# Swapping side chains on a minibinder for a DUF3795 protein

Our target is a DUF3795 domain-containing protein from Bacillota, and the sequence may cover just one domain of it.

Target sequence: MKKNDLLRLIAPCGLLCYTCDAMKDGVINKAAKRLLYVLGSYDSFLESSPEARPISEKYSSFKEVLEYLANVKCNGCREDRCLKTNCFVPECTQNHNILFCYECKDFPCDRTGFSDDLKEKWIRKNKKIEEIGIEKFFEEEKDLPHYSS

Starting minibinder, 64 residues: QEHRELIIAMLQRQIARLREEIAENEQQGDDGGGDAAKYRQKRRRRLQRRLRRVQRQLRRVQAQ

A model of the two together, with the target as the first chain:
């Protein structure tokens, strides 16, 4: 994958757009679309199967979440304004003509408004990108959970 | 060099995406909704301001 393609999948804060639940054609979105397609009329099957009643009770709620994940539209933080948060990092890095926050002289700054947990992740991801580059960073991070504690 | 070329490519993708959003906004039909037309016009102005900003930034980076 070319570096320019990776920059669409890696946000300036160092988080992966590729694994974000809002990313169109990201790993979550693709998995949800595939599952929804393969399941087809699974709700009808569950309703007709007495042994499946416990799962049938929960399936409509699960399907609603699955449909939400299958219909997201974000093209990445470098191209779209994030509707879920009012994050200023993409605009800030662009105004400074840099690709990642670690390139800023003030990094790590206190201007992001990040929670302590997110700030620690932001610093760690940016330092890792600086140390190993975006290609190796993406290979190591692409299969990790996006939402970790 | 390569870093600068990556920034240029990123800005060019943003411009292309903004032009698509403007075109999509222009193609929506407003067959009688005055409030829908006002919303669509407000969105158009917002997208156009962002487009002009990114275009200026691209020119500044290219001039370096």
């Amino acid at each position: 994958m070319k570096k320019n393609d990776l920059l669409r999948l890696i946000a300036p804060c160092g988080l992966l757009c590729y694994t974000c639940d809002a990313m169109k054609d990201g790993v979550i979105n693709k998995a949800a679309k595939r599952l929804l397609y393969v399941l087809g009329s699974y709700d009808s099957f569950l309703e007709s199967s007495p042994e499946a009643r416990p799962i049938s009770e929960k399936y409509s709620s699960f399907k609603e979440v699955l449909e939400y994940l299958a219909n997201v539209k974000c093209n990445g933080c470098r191209e779209d304004r994030c509707l879920k948060t009012n994050c200023f990092v993409p605009e800030c890095t662009q105004n400074h003509n840099i690709l990642f926050c670690y390139e800023c002289k003030d990094f790590p700054c206190d201007r992001t408004g990040f929670s302590d947990d997110l700030k620690e992740k932001w610093i760690r991801k940016n330092k890792k990108i600086e140390e190993i580059g975006i290609e190796k960073f993406f290979e190591e991070e692409k299969d990790l959970p996006h939402y970790s504690s | 060099q390569e870093h600068r070329e990556l920034i240029i490519a990123m800005l060019q993708r943003q411009i292309a995406r903004l032009r698509e959003e403007i075109a999509e906004n222009e193609q929506q039909g407003d067959d009688g909704g005055g409030d829908a037309a006002k919303y669509r016009q407000k969105r158009r102005r917002r997208l156009q301001r962002r487009l002009r900003r990114v275009q200026r930034q691209l020119r500044r980076v290219q001039a370096q």

The target's site combines helical residues, including K3, N4, E91, Q94, N95 and E103, with loop residues N75, R78 to R81, and N97 to L99. The binder meets it with two helices. Every structure and every effect we discuss comes from computational prediction, with nothing measured. Each round applies a few swaps to the current lead, our best design so far, and compares the two.

## Round 1: H3M + A9H + M10W

H3M + A9H + M10W ranks far lower than the starting design. On the binder's first helix, H3 lies against target L99 and hydrogen-bonds to E103, A9 grazes N4, and M10 rests on R78. The variant cannot be placed with confidence. Losing that hydrogen bond or adding bulk could be responsible, and we keep the start.

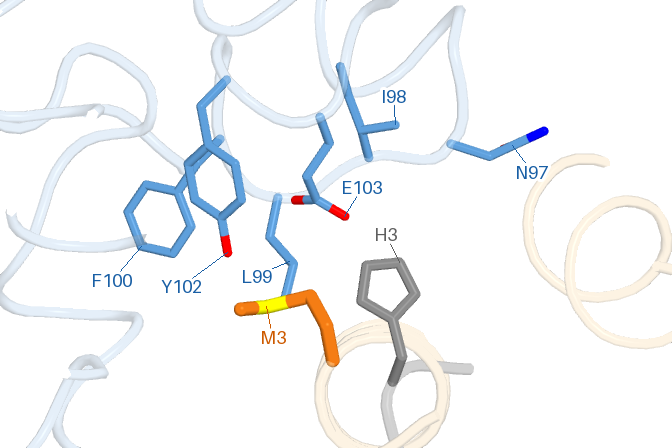
H3M near target L99 and E103, with the old side chain gray, the new one orange and target residues blue. Only one of the repeated predictions is pictured each time, with dashes for its possible hydrogen bonds; the text follows the consensus of the predictions, so the two can differ.

## Round 2: Q14E + Q57N

Q14E + Q57N is expected to reduce affinity. Binder Q14 hydrogen-bonds to the target's R78 backbone and Q94, while Q57, on the second helix, bonds to Q94 and N97. No reliable pose emerges, so we drop the pair. Glutamate lacks glutamine's hydrogen-bond donor and may sit uncomfortably near target E79.

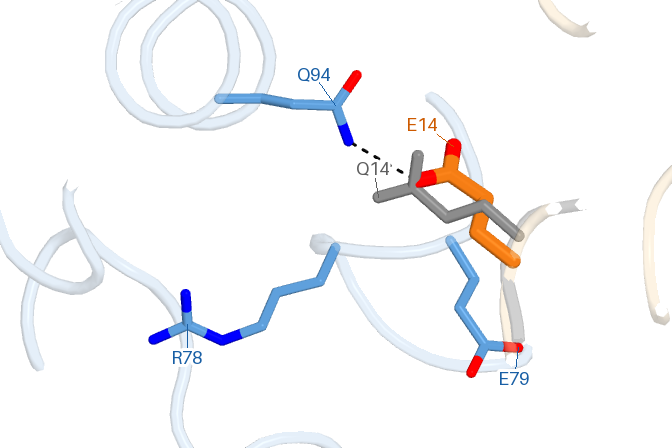
Q14E beside target R78, E79 and Q94.

## Round 3: E2V + I7D + L11V

With E2V + I7D + L11V, we get a much poorer predicted binder. In the lead, E2 forms a salt bridge with target K3, I7 covers N97 and L99, and L11 meets Q94. The new pose is uncertain. Putting a charge against a leucine is plausibly costly, though either valine could also hurt. The lead stands.

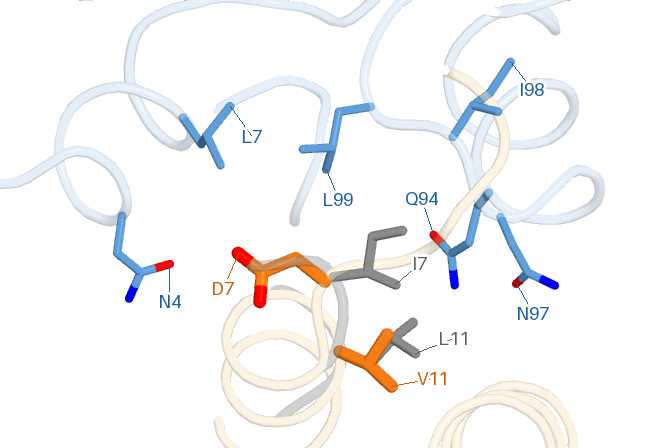
I7D and L11V, overlaid on the earlier design's pose, near target Q94, N97 and L99.

## Round 4: L6I + R17S

L6I + R17S ranks much lower, and we discard it. Binder L6 nestles among target K3, N4, L7 and L99, whereas R17 only brushes N75 and D80. Isoleucine branches closer to the backbone and may fit that niche badly, but without a trustworthy pose this remains a guess.

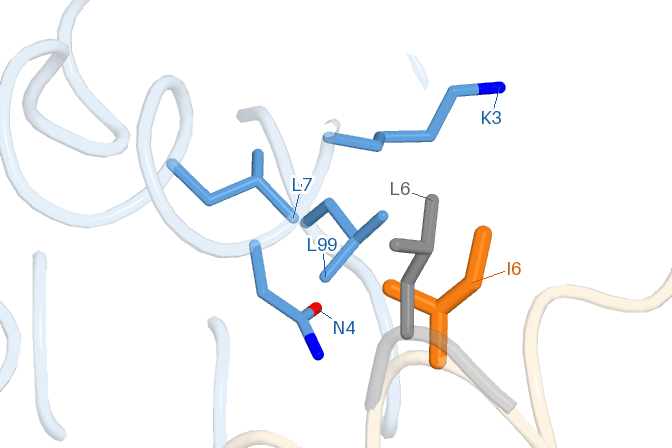
L6I among target K3, N4, L7 and L99.

## Round 5: Q14M + R17N + V61A

The combination Q14M + R17N + V61A is a poorer predicted binder. Methionine cannot keep Q14's hydrogen bonds to target R78 and Q94. The other swaps shorten side chains that lightly touch the target, R17 at N75 and D80, and V61 at N97. The placement is unreliable, the cause unresolved, and the lead unchanged.

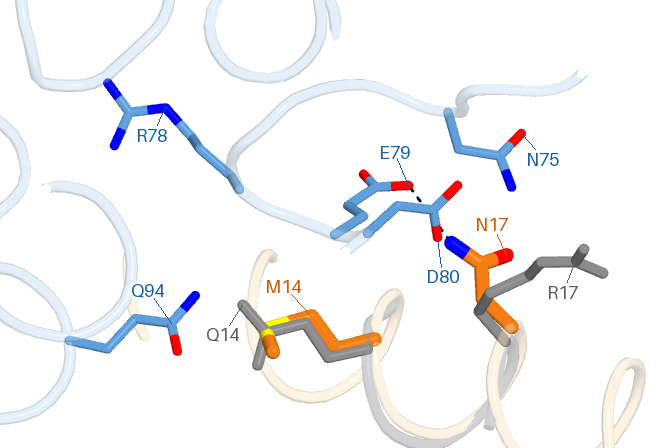
Q14M and R17N near target N75, R78, D80 and Q94.

## Round 6: Q14I + Q57N

Q14I + Q57N is expected to enhance affinity and becomes the current lead. I14 trades hydrogen bonds for packing against target R78, E79 and Q94. N57 keeps the bond to Q94's backbone and gains one to N95, letting go of N97. Binder M10 also reaches target L99, and R17 pairs with D80.

Round 2 had the same Q57N, so isoleucine outperforms glutamate at 14, perhaps by fitting against the carbon stems of those target side chains.

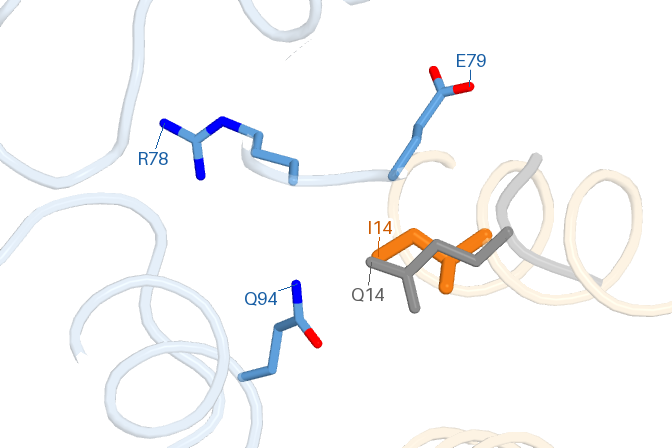
Q14I beside target R78, E79 and Q94.

## Round 7: I7L + Y39E

I7L + Y39E ranks about level with the current lead. Leucine keeps the contact with target L99 and adds N97, while binder position 39 makes no consistent contact with either side chain. The extra packing brings no clear benefit here, so neither swap is kept.

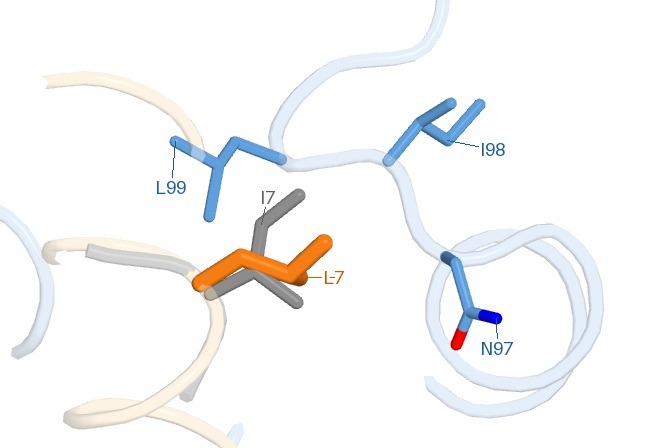
I7L beside target N97, I98 and L99.

## Round 8: E2Y + M10S

We expect E2Y + M10S to reduce affinity sharply. Tyrosine cannot form E2's salt bridge with target K3, and serine is probably too short to replace M10 against R78 and L99. Either loss might explain why no convincing pose appears. We keep the lead.

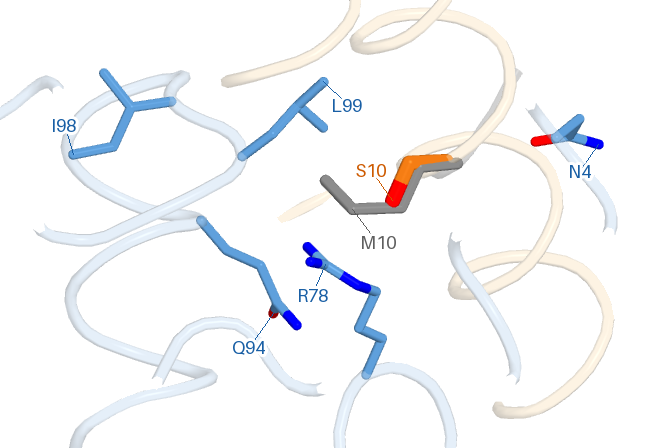
M10S near target R78 and L99.

## Round 9: R46D + R53N

R46D + R53N gives a better predicted binder, and both swaps carry forward. Position 53 exchanges a salt bridge with target E91 for a hydrogen bond to N95, and binder R49 takes over E91. Position 46 has no stable contact before or after. The gain may come from engaging both N95 and E91, or from reducing positive charge near target R81.

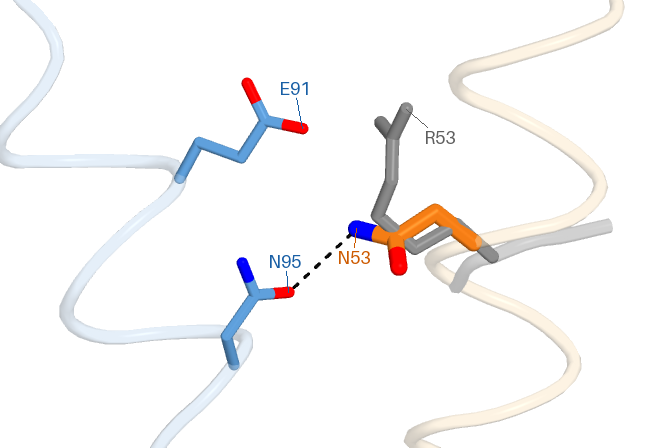
R53N beside target E91 and N95.

## Round 10: I7Q + R50H

I7Q + R50H ranks lower. Q7 still touches target L99 and adds a hydrogen bond to N97's backbone. H50 merely grazes E79, where R50 had leaned on R81 despite their like charges. Elsewhere, binder R17 gains contacts with N75 and E79, but L11 and I14 leave Q94, and R49 loses E91. Those losses may outweigh the new bonds, and the lead stays.

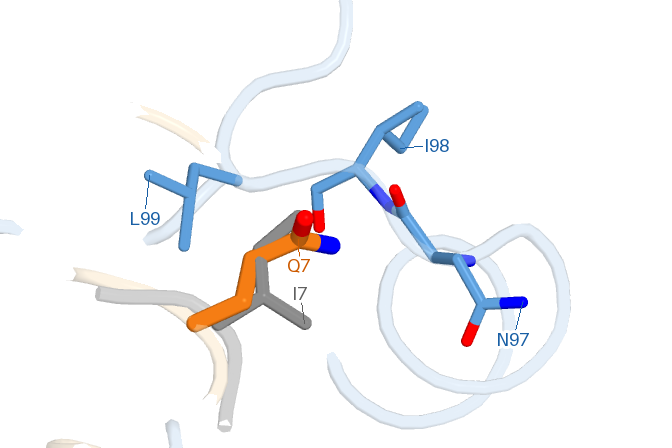
I7Q beside target N97, I98 and L99.

## Round 11: A9E + L11Y + R17H

A9E + L11Y + R17H is expected to enhance affinity, making it our new lead. E9 settles against target N4, which alanine scarcely reached. Y11 retains leucine's packing on Q94 and adds hydrogen bonds to its backbone and to N97. H17 replaces the D80 salt bridge with a hydrogen bond and lies against N75 and E79. Both rings combine packing with polar bonding, which plausibly suits this surface, though no swap is isolated.

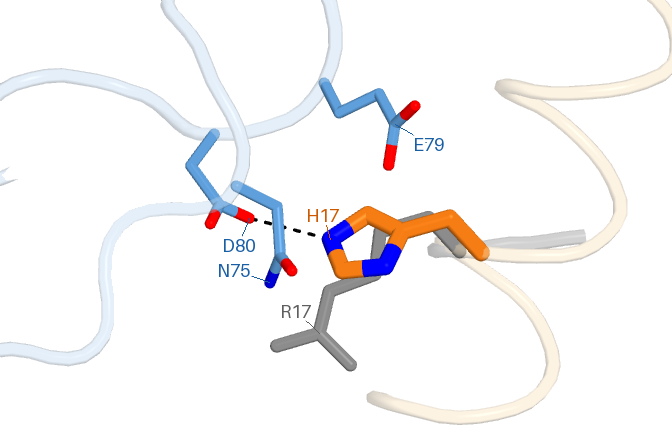
R17H among target N75, E79 and D80.

## Round 12: H3K + H17R

H3K + H17R yields a poorer predicted binder. Binder K3 forms a salt bridge with target E103 but gives up histidine's packing there and on L99. R17 restores the D80 salt bridge but loses E79. Ring packing seems worth more than added charge in at least one position, so both histidines remain.

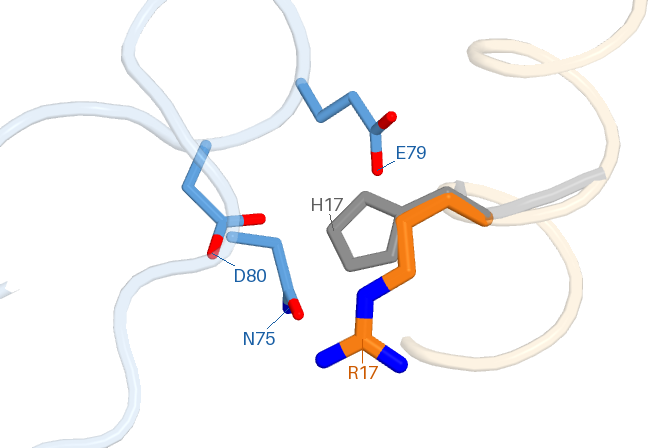
H17R among target N75, E79 and D80.

## Round 13: M10Q + R60L

M10Q + R60L ranks far below the current lead and is dropped. Binder M10 lies against target R78 and L99, while R60 only skims N95 and N97. The variant has no dependable pose. Glutamine is about as long as methionine, but its polar tip may suit L99 poorly.

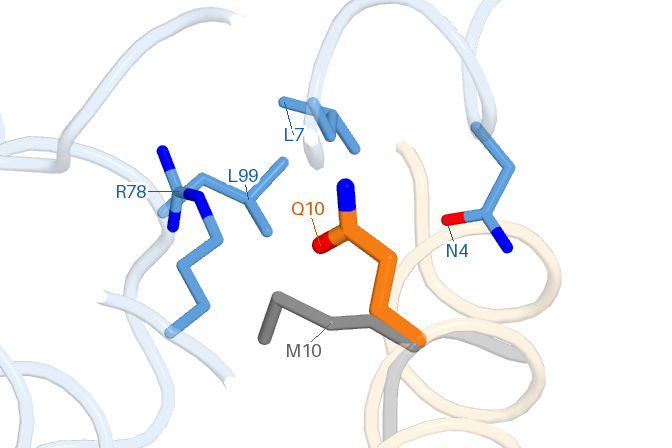
M10Q, overlaid on the earlier design's pose, near target R78 and L99.

## Round 14: R50N + R60L

For R50N + R60L, we expect reduced affinity, so the lead holds. Binder R50 now hydrogen-bonds to the backbone of target E79; the shorter asparagine loses that bond and just brushes R81. L60 loses arginine's light contact with N95 and N97. R60L appears here with a milder drop than in round 13, hinting that M10Q did much of that damage.

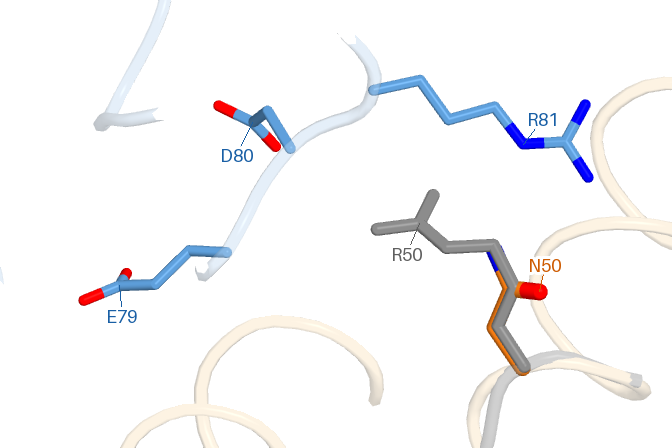
R50N near target E79, D80 and R81.

## Round 15: H3Y + N57T

H3Y + N57T is a far poorer predicted binder, and neither swap survives. Tyrosine may be too large for H3's place against target L99 and E103. Threonine may be too short for N57's bonds to Q94 and N95. With the pose in doubt, we cannot check either idea.

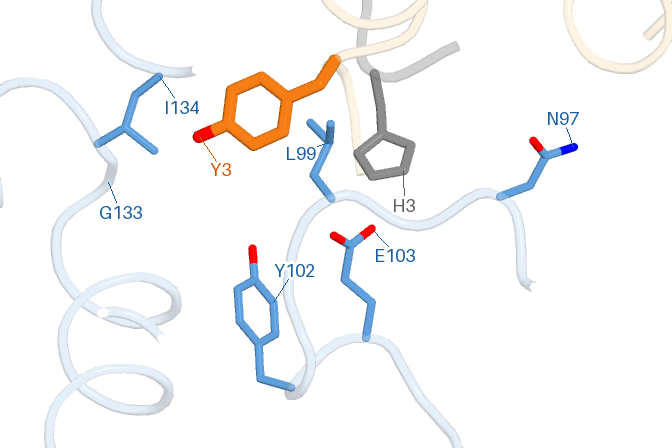
H3Y near target L99, Y102 and E103.

## Round 16: Y11Q + N57Y

Y11Q + N57Y is expected to reduce affinity greatly. Q11 hardly reaches target Q94, losing tyrosine's bonds to it and N97. Y57 rests on Q94 without asparagine's bonds to it and N95. Binder M10 also slips off L99, and I14 off R78. This polar network appears to steady the wider interface, and we retain it.

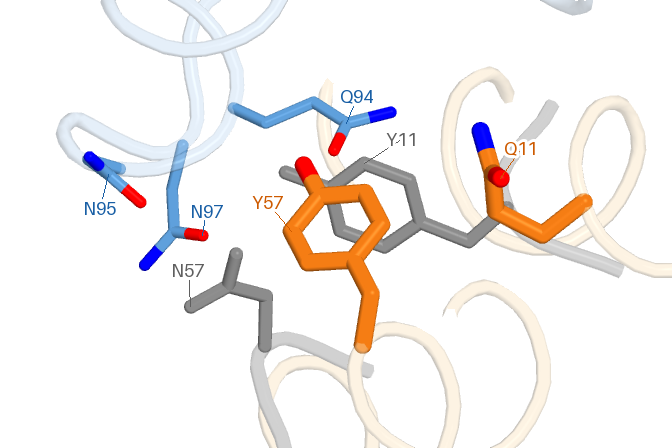
Y11Q and N57Y around target Q94, N95 and N97.

## Round 17: I7L + E21K

I7L + E21K ranks higher and takes the lead. Binder L7 spreads across target N97, I98 and L99, where isoleucine touched only L99. K21 barely meets target D80, but it removes a negative charge from beside that acid, and binder H17 now packs there. Since I7L brought no gain in round 7, charge relief is a tempting explanation, although the surrounding design has changed too.

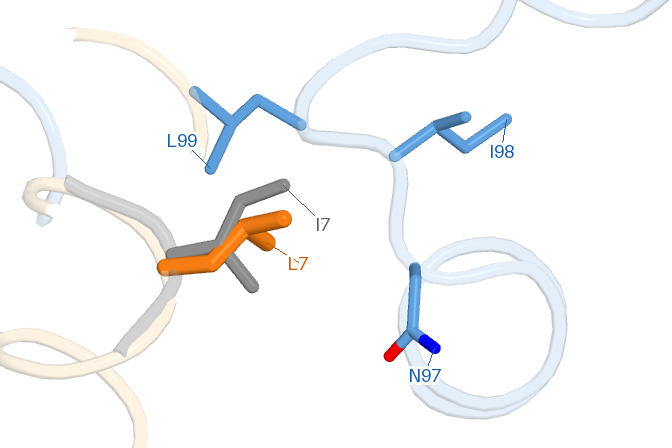
I7L against target N97, I98 and L99.

## What this target wants

That last design is the best overall, ranking far above the start with a confidently predicted interface. It carries I7L + A9E + L11Y + Q14I + R17H + E21K + R46D + R53N + Q57N.

Final sequence: QEHRELLIEMYQRIIAHLREKIAENEQQGDDGGGDAAKYRQKRRRDLQRRLRNVQRNLRRVQAQ

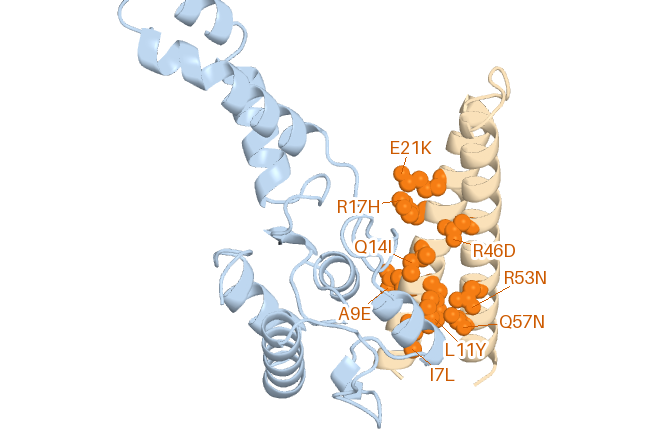
The final complex, with the target pale blue, the binder pale orange and side chains changed from the start as orange spheres.

The predictions favor a hydrophobic group of binder L6, L7 and M10 around target L99, flanked by H3 bonding to E103 and E2 pairing with K3. Farther along, they favor I14 against target R78 and E79, and a histidine at 17 that both packs and bonds to D80.

At the target's Q94, N95 and N97, they favor hydrogen-bonding side chains of suitable reach: binder Y11, N53 and N57. In the final model, binder R50 bonds to target E79's backbone, R49 pairs with E91, and D46 with R81.

Because the swaps came in groups, the cautions are tentative. The predictions argue against polar residues at binder 7 and 10, reshaping L6, replacing H3, and placing acids at 14 or 21 near target E79 and D80. They give little reason to trade close packing for an extra salt bridge.